The target is cysteine dioxygenase from Thermoactinomycetaceae.

Target sequence: MKYAKHIQNLLNLEGVNLDPRKDASHYYQAMCRLLQASDCTIDRIAPYLTAPVAPLEYGRNQIYCSDLFEVIVLHVPPNVETPIHDHGEACCCVHVIKGSTLNRVYRKGADESLHILSSNHFAAGEFFYSPHGQIHSMYNPTDQPFVTLHVYTPPISGNHIYPHNVLQSHKEGV

Starting nanobody, numbered sequentially along the chain: DVQLVESGGGLVQPGGSLRLSCAASESNFRGYDMAWYRQGPGEQRELVAVIKSNGRTNYADSVKGRFTISRDNAKNMVYLLMSNLRPEDTAVYYCNRLLGNPWGQGTQVTVSS

Computed backbone of the complex, before any changes:
Amino acid sequence: MKYAKHIQNLLNLEGVNLDPRKDASHYYQAMCRLLQASDCTIDRIAPYLTAPVAPLEYGRNQIYCSDLFEVIVLHVPPNVETPIHDHGEACCCVHVIKGSTLNRVYRKGADESLHILSSNHFAAGEFFYSPHGQIHSMYNPTDQPFVTLHVYTPPISGNHIYPHNVLQSHKEGV
Amino acid sequence: DVQLVESGGGLVQPGGSLRLSCAASESNFRGYDMAWYRQGPGEQRELVAVIKSNGRTNYADSVKGRFTISRDNAKNMVYLLMSNLRPEDTAVYYCNRLLGNPWGQGTQVTVSS
């Protein structure tokens, strides 16, 4: 069975009963279990793992989209970063399938500048969550590509892209 | 809110050239990666060209060597110079921030013999 049909079946049977606006922690824990049970492997998602399709510097391939869920695969070469963005009304559960990614989370200041709130590494087998309105980017600081599976709830619409105008809070000696 | 206004489309013969323009109202324009997309009749919108905030460019294989994306950060403008146009390039062309929303009205390019 193609992975797209497999994940579609799981989301239709189990995912439709989850509401991240009602209980984000429950949603995340249940979605992680669902994605773990989906057994997402490189072999199963191989049709969605193309080299970056120019002009985009990384692969971004939609596997499945419904009114409730959007599922994509990212394939990110070394030293590539996604745009700094939010997901509008959507939240996102991310499963790292191969390699590792640096997830950078930002806060928007009153003057429209961005400040880094966190930078966390996630490796193959790990999950992370992007709640509604979170501003983030994903960066590959390593010399190997990474592959991630993303489930957006609902599908992305109305999201914002932010300029790379980041003010770094420097913590030297303070 | 960012407003993006595309212009410069029209009817051209195969082999002809057009220059599309995109005016942005964003104060931090120079920090954005900008892109041109196109949508042919009955087709999904496709990414055609990207210009990064640092000036680096990349192109879809179908247009590489014929199209040139450029920007003018002082004027908040993005351009797409299209050369050696083919009937397959017929589409509504849109500019946006790379992977951004929402979309403007676009500008129609028609390549017809």

All structures and binding effects described here are computed predictions rather than measurements.

## Positions 31, 58 and 97

Together, G31R, N58R and R97K leave predicted binding about unchanged. In CDR1, Arg31 keeps glycine's backbone hydrogen bond to target His164, adds another, and lies against His164 and Asn165. In CDR2, Arg58 extends asparagine's bonding from the target backbone at Pro55 to Leu56, while Lys97 in CDR3 preserves the bond to target Ile161. The extra contacts bring no net benefit, and the starting design remains the parent sequence.

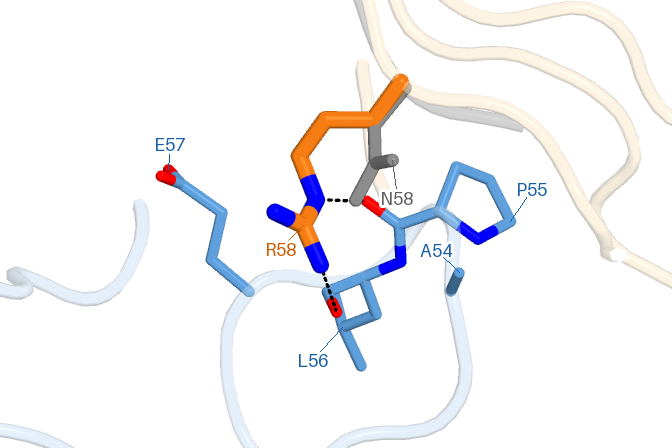
N58R beside target Ala54, Pro55, Leu56 and Glu57, with the old side chain in gray, the new one in orange and target residues in blue. In every panel, a dashed line is a polar contact in that particular model; some don't hold up in repeat predictions, and the text doesn't count them.

## Positions 58 and 59

The CDR2 replacements N58Y and Y59I are predicted to impair binding. In the parent, Asn58 rests on target Pro55 and bonds to its backbone, while Tyr59 only grazes Ala54 and Pro55. The variant cannot be placed reliably on the target, so the cause is unresolved, and it is discarded.

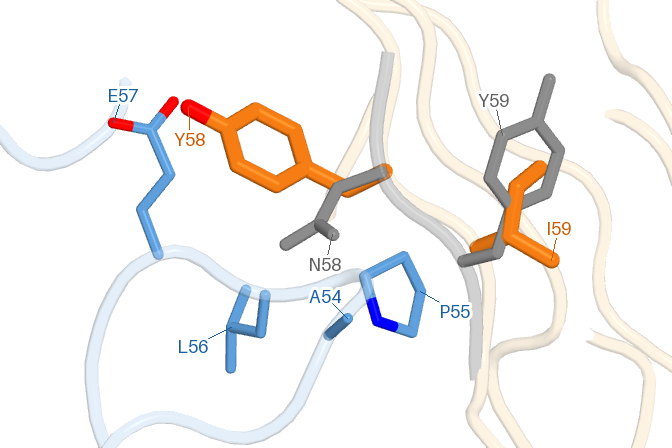
N58Y and Y59I near target Ala54, Pro55, Leu56 and Glu57.

## Positions 28, 32 and 56

Combining N28R, Y32E and R56H is predicted to impair binding, and the parent is retained. Parental Asn28 touches target Pro163, Tyr32 covers Ile161 through Pro163, and Arg56 forms a salt bridge with Glu57. The variant's binding geometry is uncertain, but a charge on that largely nonpolar stretch and a weakened ion pair are both plausible costs.

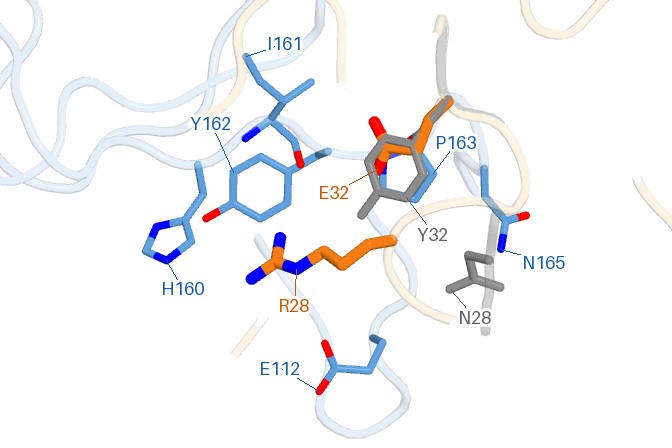
Y32E and N28R overlaid on the parent pose, near target Glu112 and His160 through Pro163.

## Positions 32, 99 and 100

With Y32W, L99F and G100N, predicted binding is essentially the same. Trp32 covers the same target residues as tyrosine. In CDR3, Phe99 keeps leucine's contact with target Pro83 and reaches Leu56 and Ile161, whereas Asn100, like glycine, merely brushes Ile161. Larger rings appear to fit at 32 and 99, but the variant is not adopted.

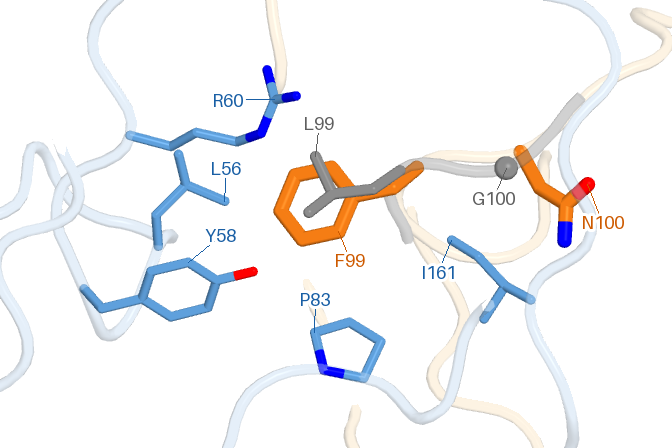
L99F and G100N with target Leu56, Tyr58, Pro83 and Ile161.

## Position 58

N58V alone is predicted to improve binding. Valine gives up asparagine's hydrogen bond to the backbone of target Pro55 but still sits against that residue. A compact hydrocarbon probably suits the proline ring better than an amide, which must shed water to bind. This variant becomes the parent sequence.

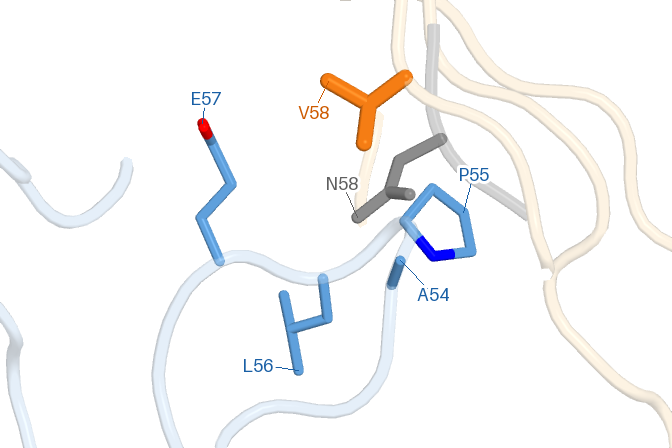
N58V beside target Ala54, Pro55, Leu56 and Glu57.

## Positions 98 and 99

The CDR3 pair L98F and L99N is predicted to impair binding. Phe98 meets target Leu56, where leucine now only skims Ile161, but Asn99 retains little of leucine's contact with Pro83. Losing nonpolar cover over that proline may outweigh the new contact, although the two effects are not separated. Both leucines stay.

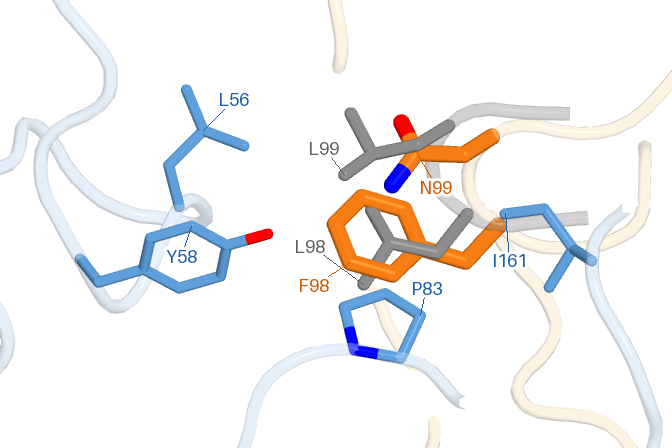
L98F and L99N with target Leu56, Tyr58, Pro83 and Ile161.

## Position 53

Predicted binding is impaired by S53L in CDR2. Leucine presses against target His164, which serine hardly reaches. Elsewhere, binder Tyr32 and Arg97 gain hydrogen bonds to the backbone of target Ile161, and Tyr32 settles against it, while Asn28 leaves Pro163. These mixed changes do not clearly explain the result, and Ser53 is kept.

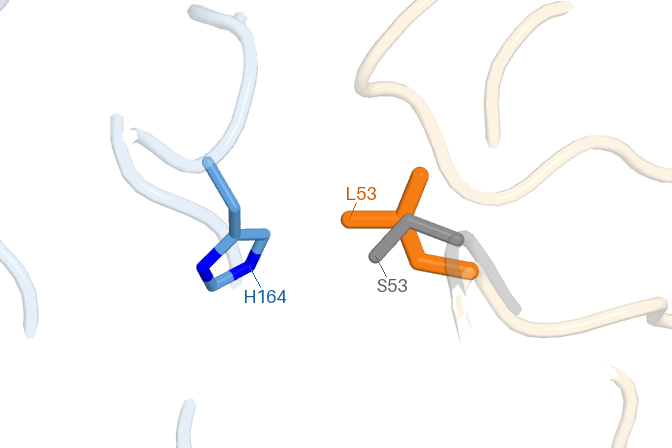
S53L next to target His164.

## Position 28

On its own, N28R has no appreciable effect on predicted binding. Arginine maintains asparagine's contact with target Pro163 and is long enough to hydrogen-bond to the backbone of Glu112. Competition from water may limit the value of that bond. The parent sequence is unchanged.

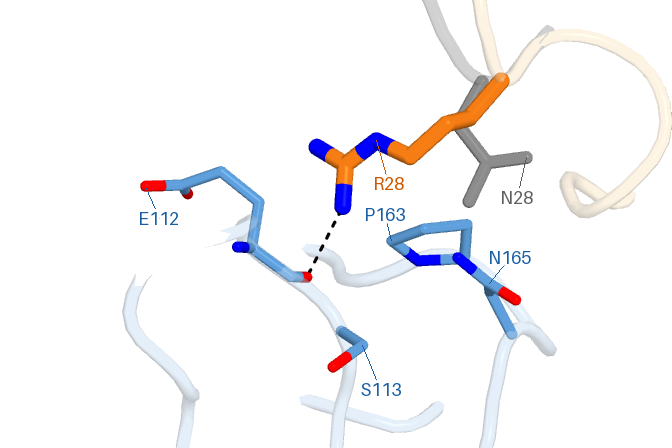
N28R with target Glu112, Ser113, Pro163 and Asn165.

## Position 32

Y32R is predicted to impair binding and is not retained. Like tyrosine, arginine lies against target Tyr162 and Pro163, and it adds a hydrogen bond to the Ile161 backbone. The two target rings apparently prefer an aromatic partner to a flexible, charged one, consistent with the earlier tolerance of tryptophan.

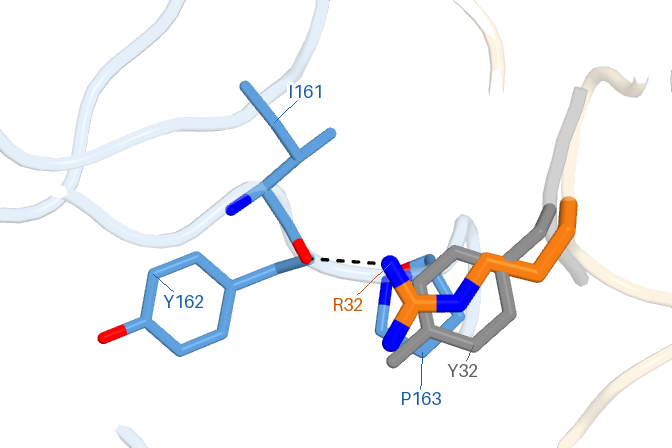
Y32R against target Ile161, Tyr162 and Pro163.

## Positions 28 and 53

When N28R is joined by S53Y, the variant is predicted to improve binding. Arg28 again contacts target Pro163 and the Glu112 backbone. Tyr53 spans His164 and Val166, well beyond serine's reach, and binder Arg30 also comes to rest on Val166. Since N28R alone is neutral, tyrosine probably makes the difference, perhaps aided by Arg28; its broad ring reaches a valine that Leu53 misses. Both replacements enter the parent sequence.

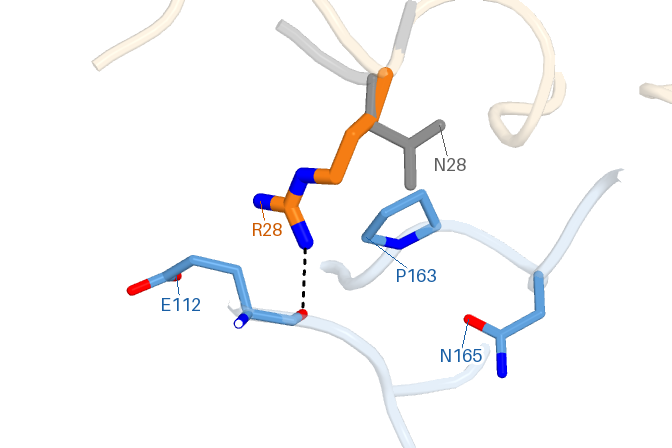
N28R near target Glu112, Pro163 and Asn165.

## Positions 30 and 58

R30S with V58N is predicted to impair binding severely. Ser30 makes no persistent target contact, giving up arginine's hold on Val166. Asn58 restores the hydrogen bond to target Pro55 but undoes an earlier favorable replacement. New contacts from binder Arg28 to target Glu112 and from binder Leu98 to target Leu56 do not compensate. Both replacements may contribute, and neither is kept.

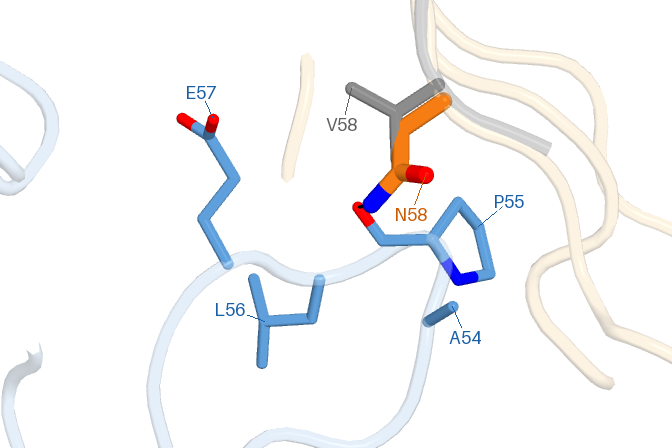
V58N beside target Ala54, Pro55, Leu56 and Glu57.

## Positions 50, 53 and 56

A large impairment of binding is predicted for V50E, Y53T and R56K, all in CDR2. In the parent, Val50 lies on target Pro55, Tyr53 covers His164 and Val166, and Arg56 pairs with Glu57. No dependable pose emerges for the variant, which is set aside. An acid beside the proline and the loss of the tyrosine ring are likely liabilities, whereas lysine at least preserves the positive charge.

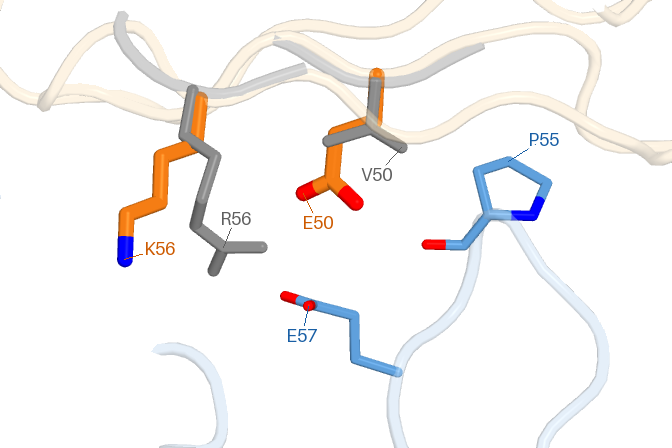
V50E and R56K superimposed on the parent pose, with target Pro55 and Glu57.

## Positions 30 and 50

R30W and V50A together are predicted to impair binding greatly. They alter the binder residues resting on target Val166 and Pro55, respectively. Tryptophan may be too bulky and alanine too small, but the modelled complex is too uncertain to test either idea. Arg30 and Val50 remain.

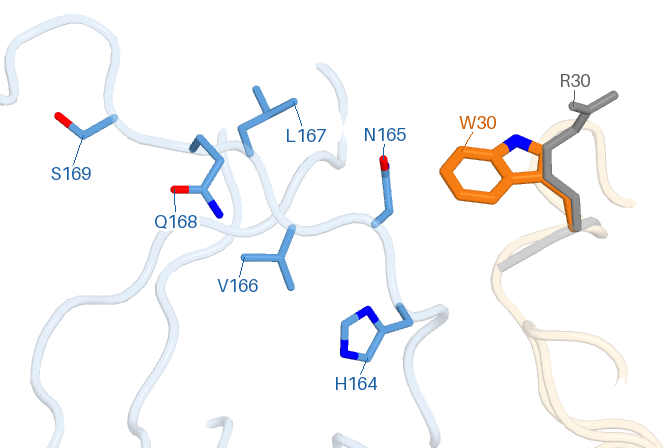
R30W alongside target His164 through Ser169.

## Position 31

The single replacement G31H is predicted to impair binding. Histidine preserves the backbone hydrogen bond to target His164 and adds contacts along Pro163 to Asn165. However, binder Arg28 loses its bond to target Glu112, and Arg30 leaves Val166. The ring seems to unsettle its CDR1 neighbors, so glycine stays, although the earlier Arg31 variant suggests that a side chain can be accommodated.

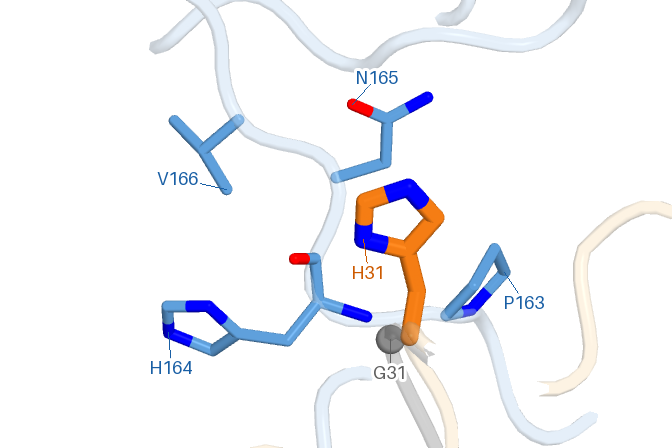
G31H with target Pro163, His164, Asn165 and Val166.

## Positions 28 and 50

Introducing R28V and V50L is predicted to impair binding. The short Val28 holds neither target Glu112 nor Pro163, both of which arginine contacts. Leu50 still meets Pro55, but the nanobody shifts on the target. Either the lost CDR1 contacts or the added bulk could be responsible, and the parent is retained.

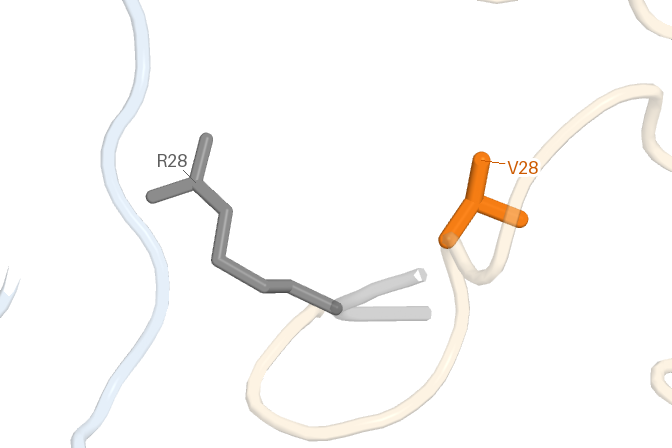
R28V with the parent binder laid onto the variant's pose, where no target residue is close enough to be drawn.

## Positions 32, 97 and 99

The combination of Y32F, R97V and L99Y is predicted to improve binding. Phe32 remains on target Tyr162 and Pro163 but relinquishes Ile161. Val97 lies against that isoleucine, which the parent's arginine scarcely touches. Tyr99 keeps leucine's contact with Pro83, adds target Tyr58 and hydrogen-bonds to the Glu57 backbone. Better nonpolar matching and a well-placed hydroxyl could explain the gain, though no replacement can be credited individually. All three pass into the parent sequence.

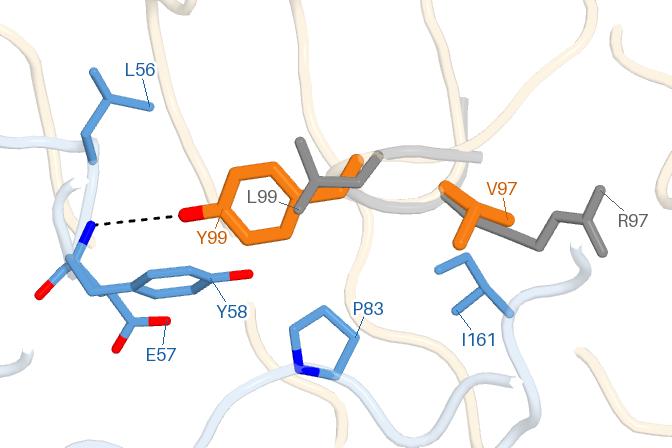
R97V and L99Y with target Leu56, Glu57, Tyr58, Pro83 and Ile161.

## Positions 32 and 33

F32T and D33S are predicted to impair binding substantially. Thr32 loses phenylalanine's contact with target Tyr162 and only grazes Pro163, while Ser33 gives up aspartate's marginal contact with His164. Binder Tyr53 gains a hydrogen bond to His164, but Arg28 detaches from Glu112 and Pro163. Removing the ring plausibly loosens CDR1, although a role for Asp33 cannot be excluded. Neither replacement is adopted.

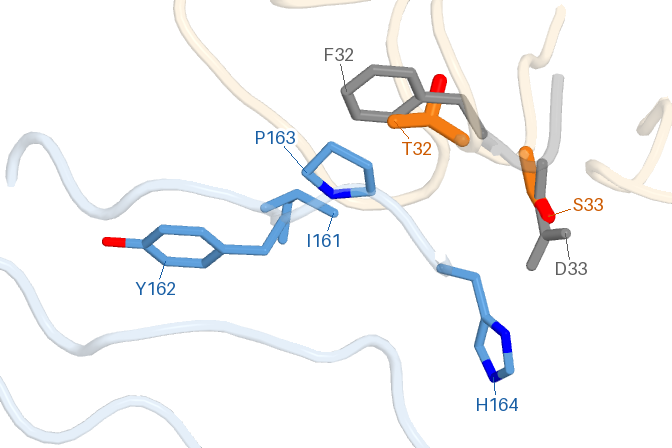
F32T and D33S near target Ile161, Tyr162, Pro163 and His164.

## Position 98

For L98R, the prediction is sharply impaired binding. Leucine lightly touches target Glu57 and Ile161, and arginine is similarly peripheral to Leu56 and Ile161. Meanwhile, target Pro55 loses binder Val50 and gains Ala60. The direct contacts do not explain so large an effect; a charge in nonpolar surroundings may disturb the loop or its docking. Leu98 is retained.

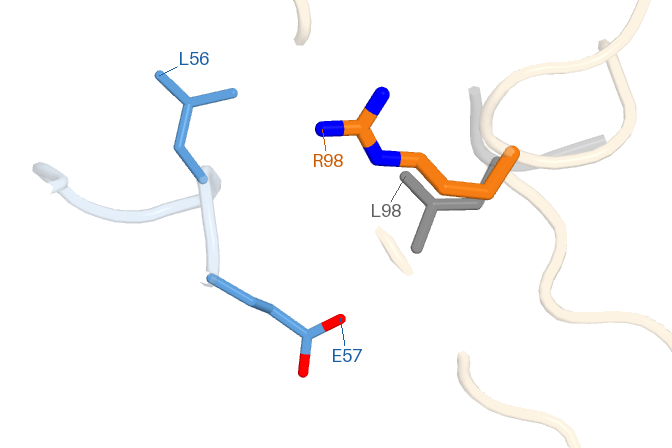
L98R near target Leu56 and Glu57.

## The resulting design

The best design carries N28R, Y32F, S53Y, N58V, R97V and L99Y. It is predicted to bind far better than the starting nanobody, with a confidently modelled interface.

Final sequence: DVQLVESGGGLVQPGGSLRLSCAASESRFRGFDMAWYRQGPGEQRELVAVIKYNGRTVYADSVKGRFTISRDNAKNMVYLLMSNLRPEDTAVYYCNVLYGNPWGQGTQVTVSS

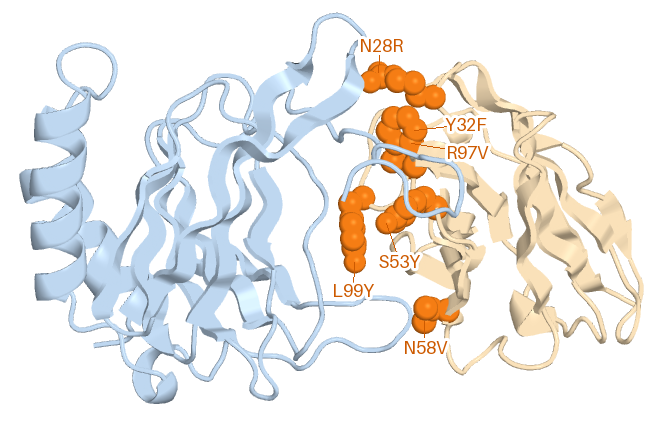
The final complex, with the target in pale blue, the binder in pale orange and side chains that differ from the start as orange spheres.

## What the target asks of a binder

The predictions favor nonpolar and aromatic cover over two target loop regions. Around target Ala54 to Tyr58, binder Val50, Val58 and framework Leu47 gather on Pro55, while Lys52 supplies a salt bridge to Glu57. Binder Tyr99 links this region to Pro83, combining a ring with a hydrogen-bonding tip.

Along target Ile161 to Val166, the favored arrangement has a small hydrophobic residue at binder position 97, an aromatic ring at 32 and tyrosine at 53. Binder Gly31 bonds through its backbone to target His164, Arg30 rests on Val166, and Arg28 reaches Pro163 and Glu112, though it offers no predicted gain alone.

The predictions disfavor arginine at binder positions 32 and 98, leucine at 53, histidine at 31 and a return to asparagine at 58. Changes at 30 and 50, and small polar residues at 32 and 99, also warrant caution, although these are tested only in combinations. Additional hydrogen bonds alone are a poor guide here: the predictions favor side chains that fit the target's rings and aliphatic surfaces while preserving neighboring contacts.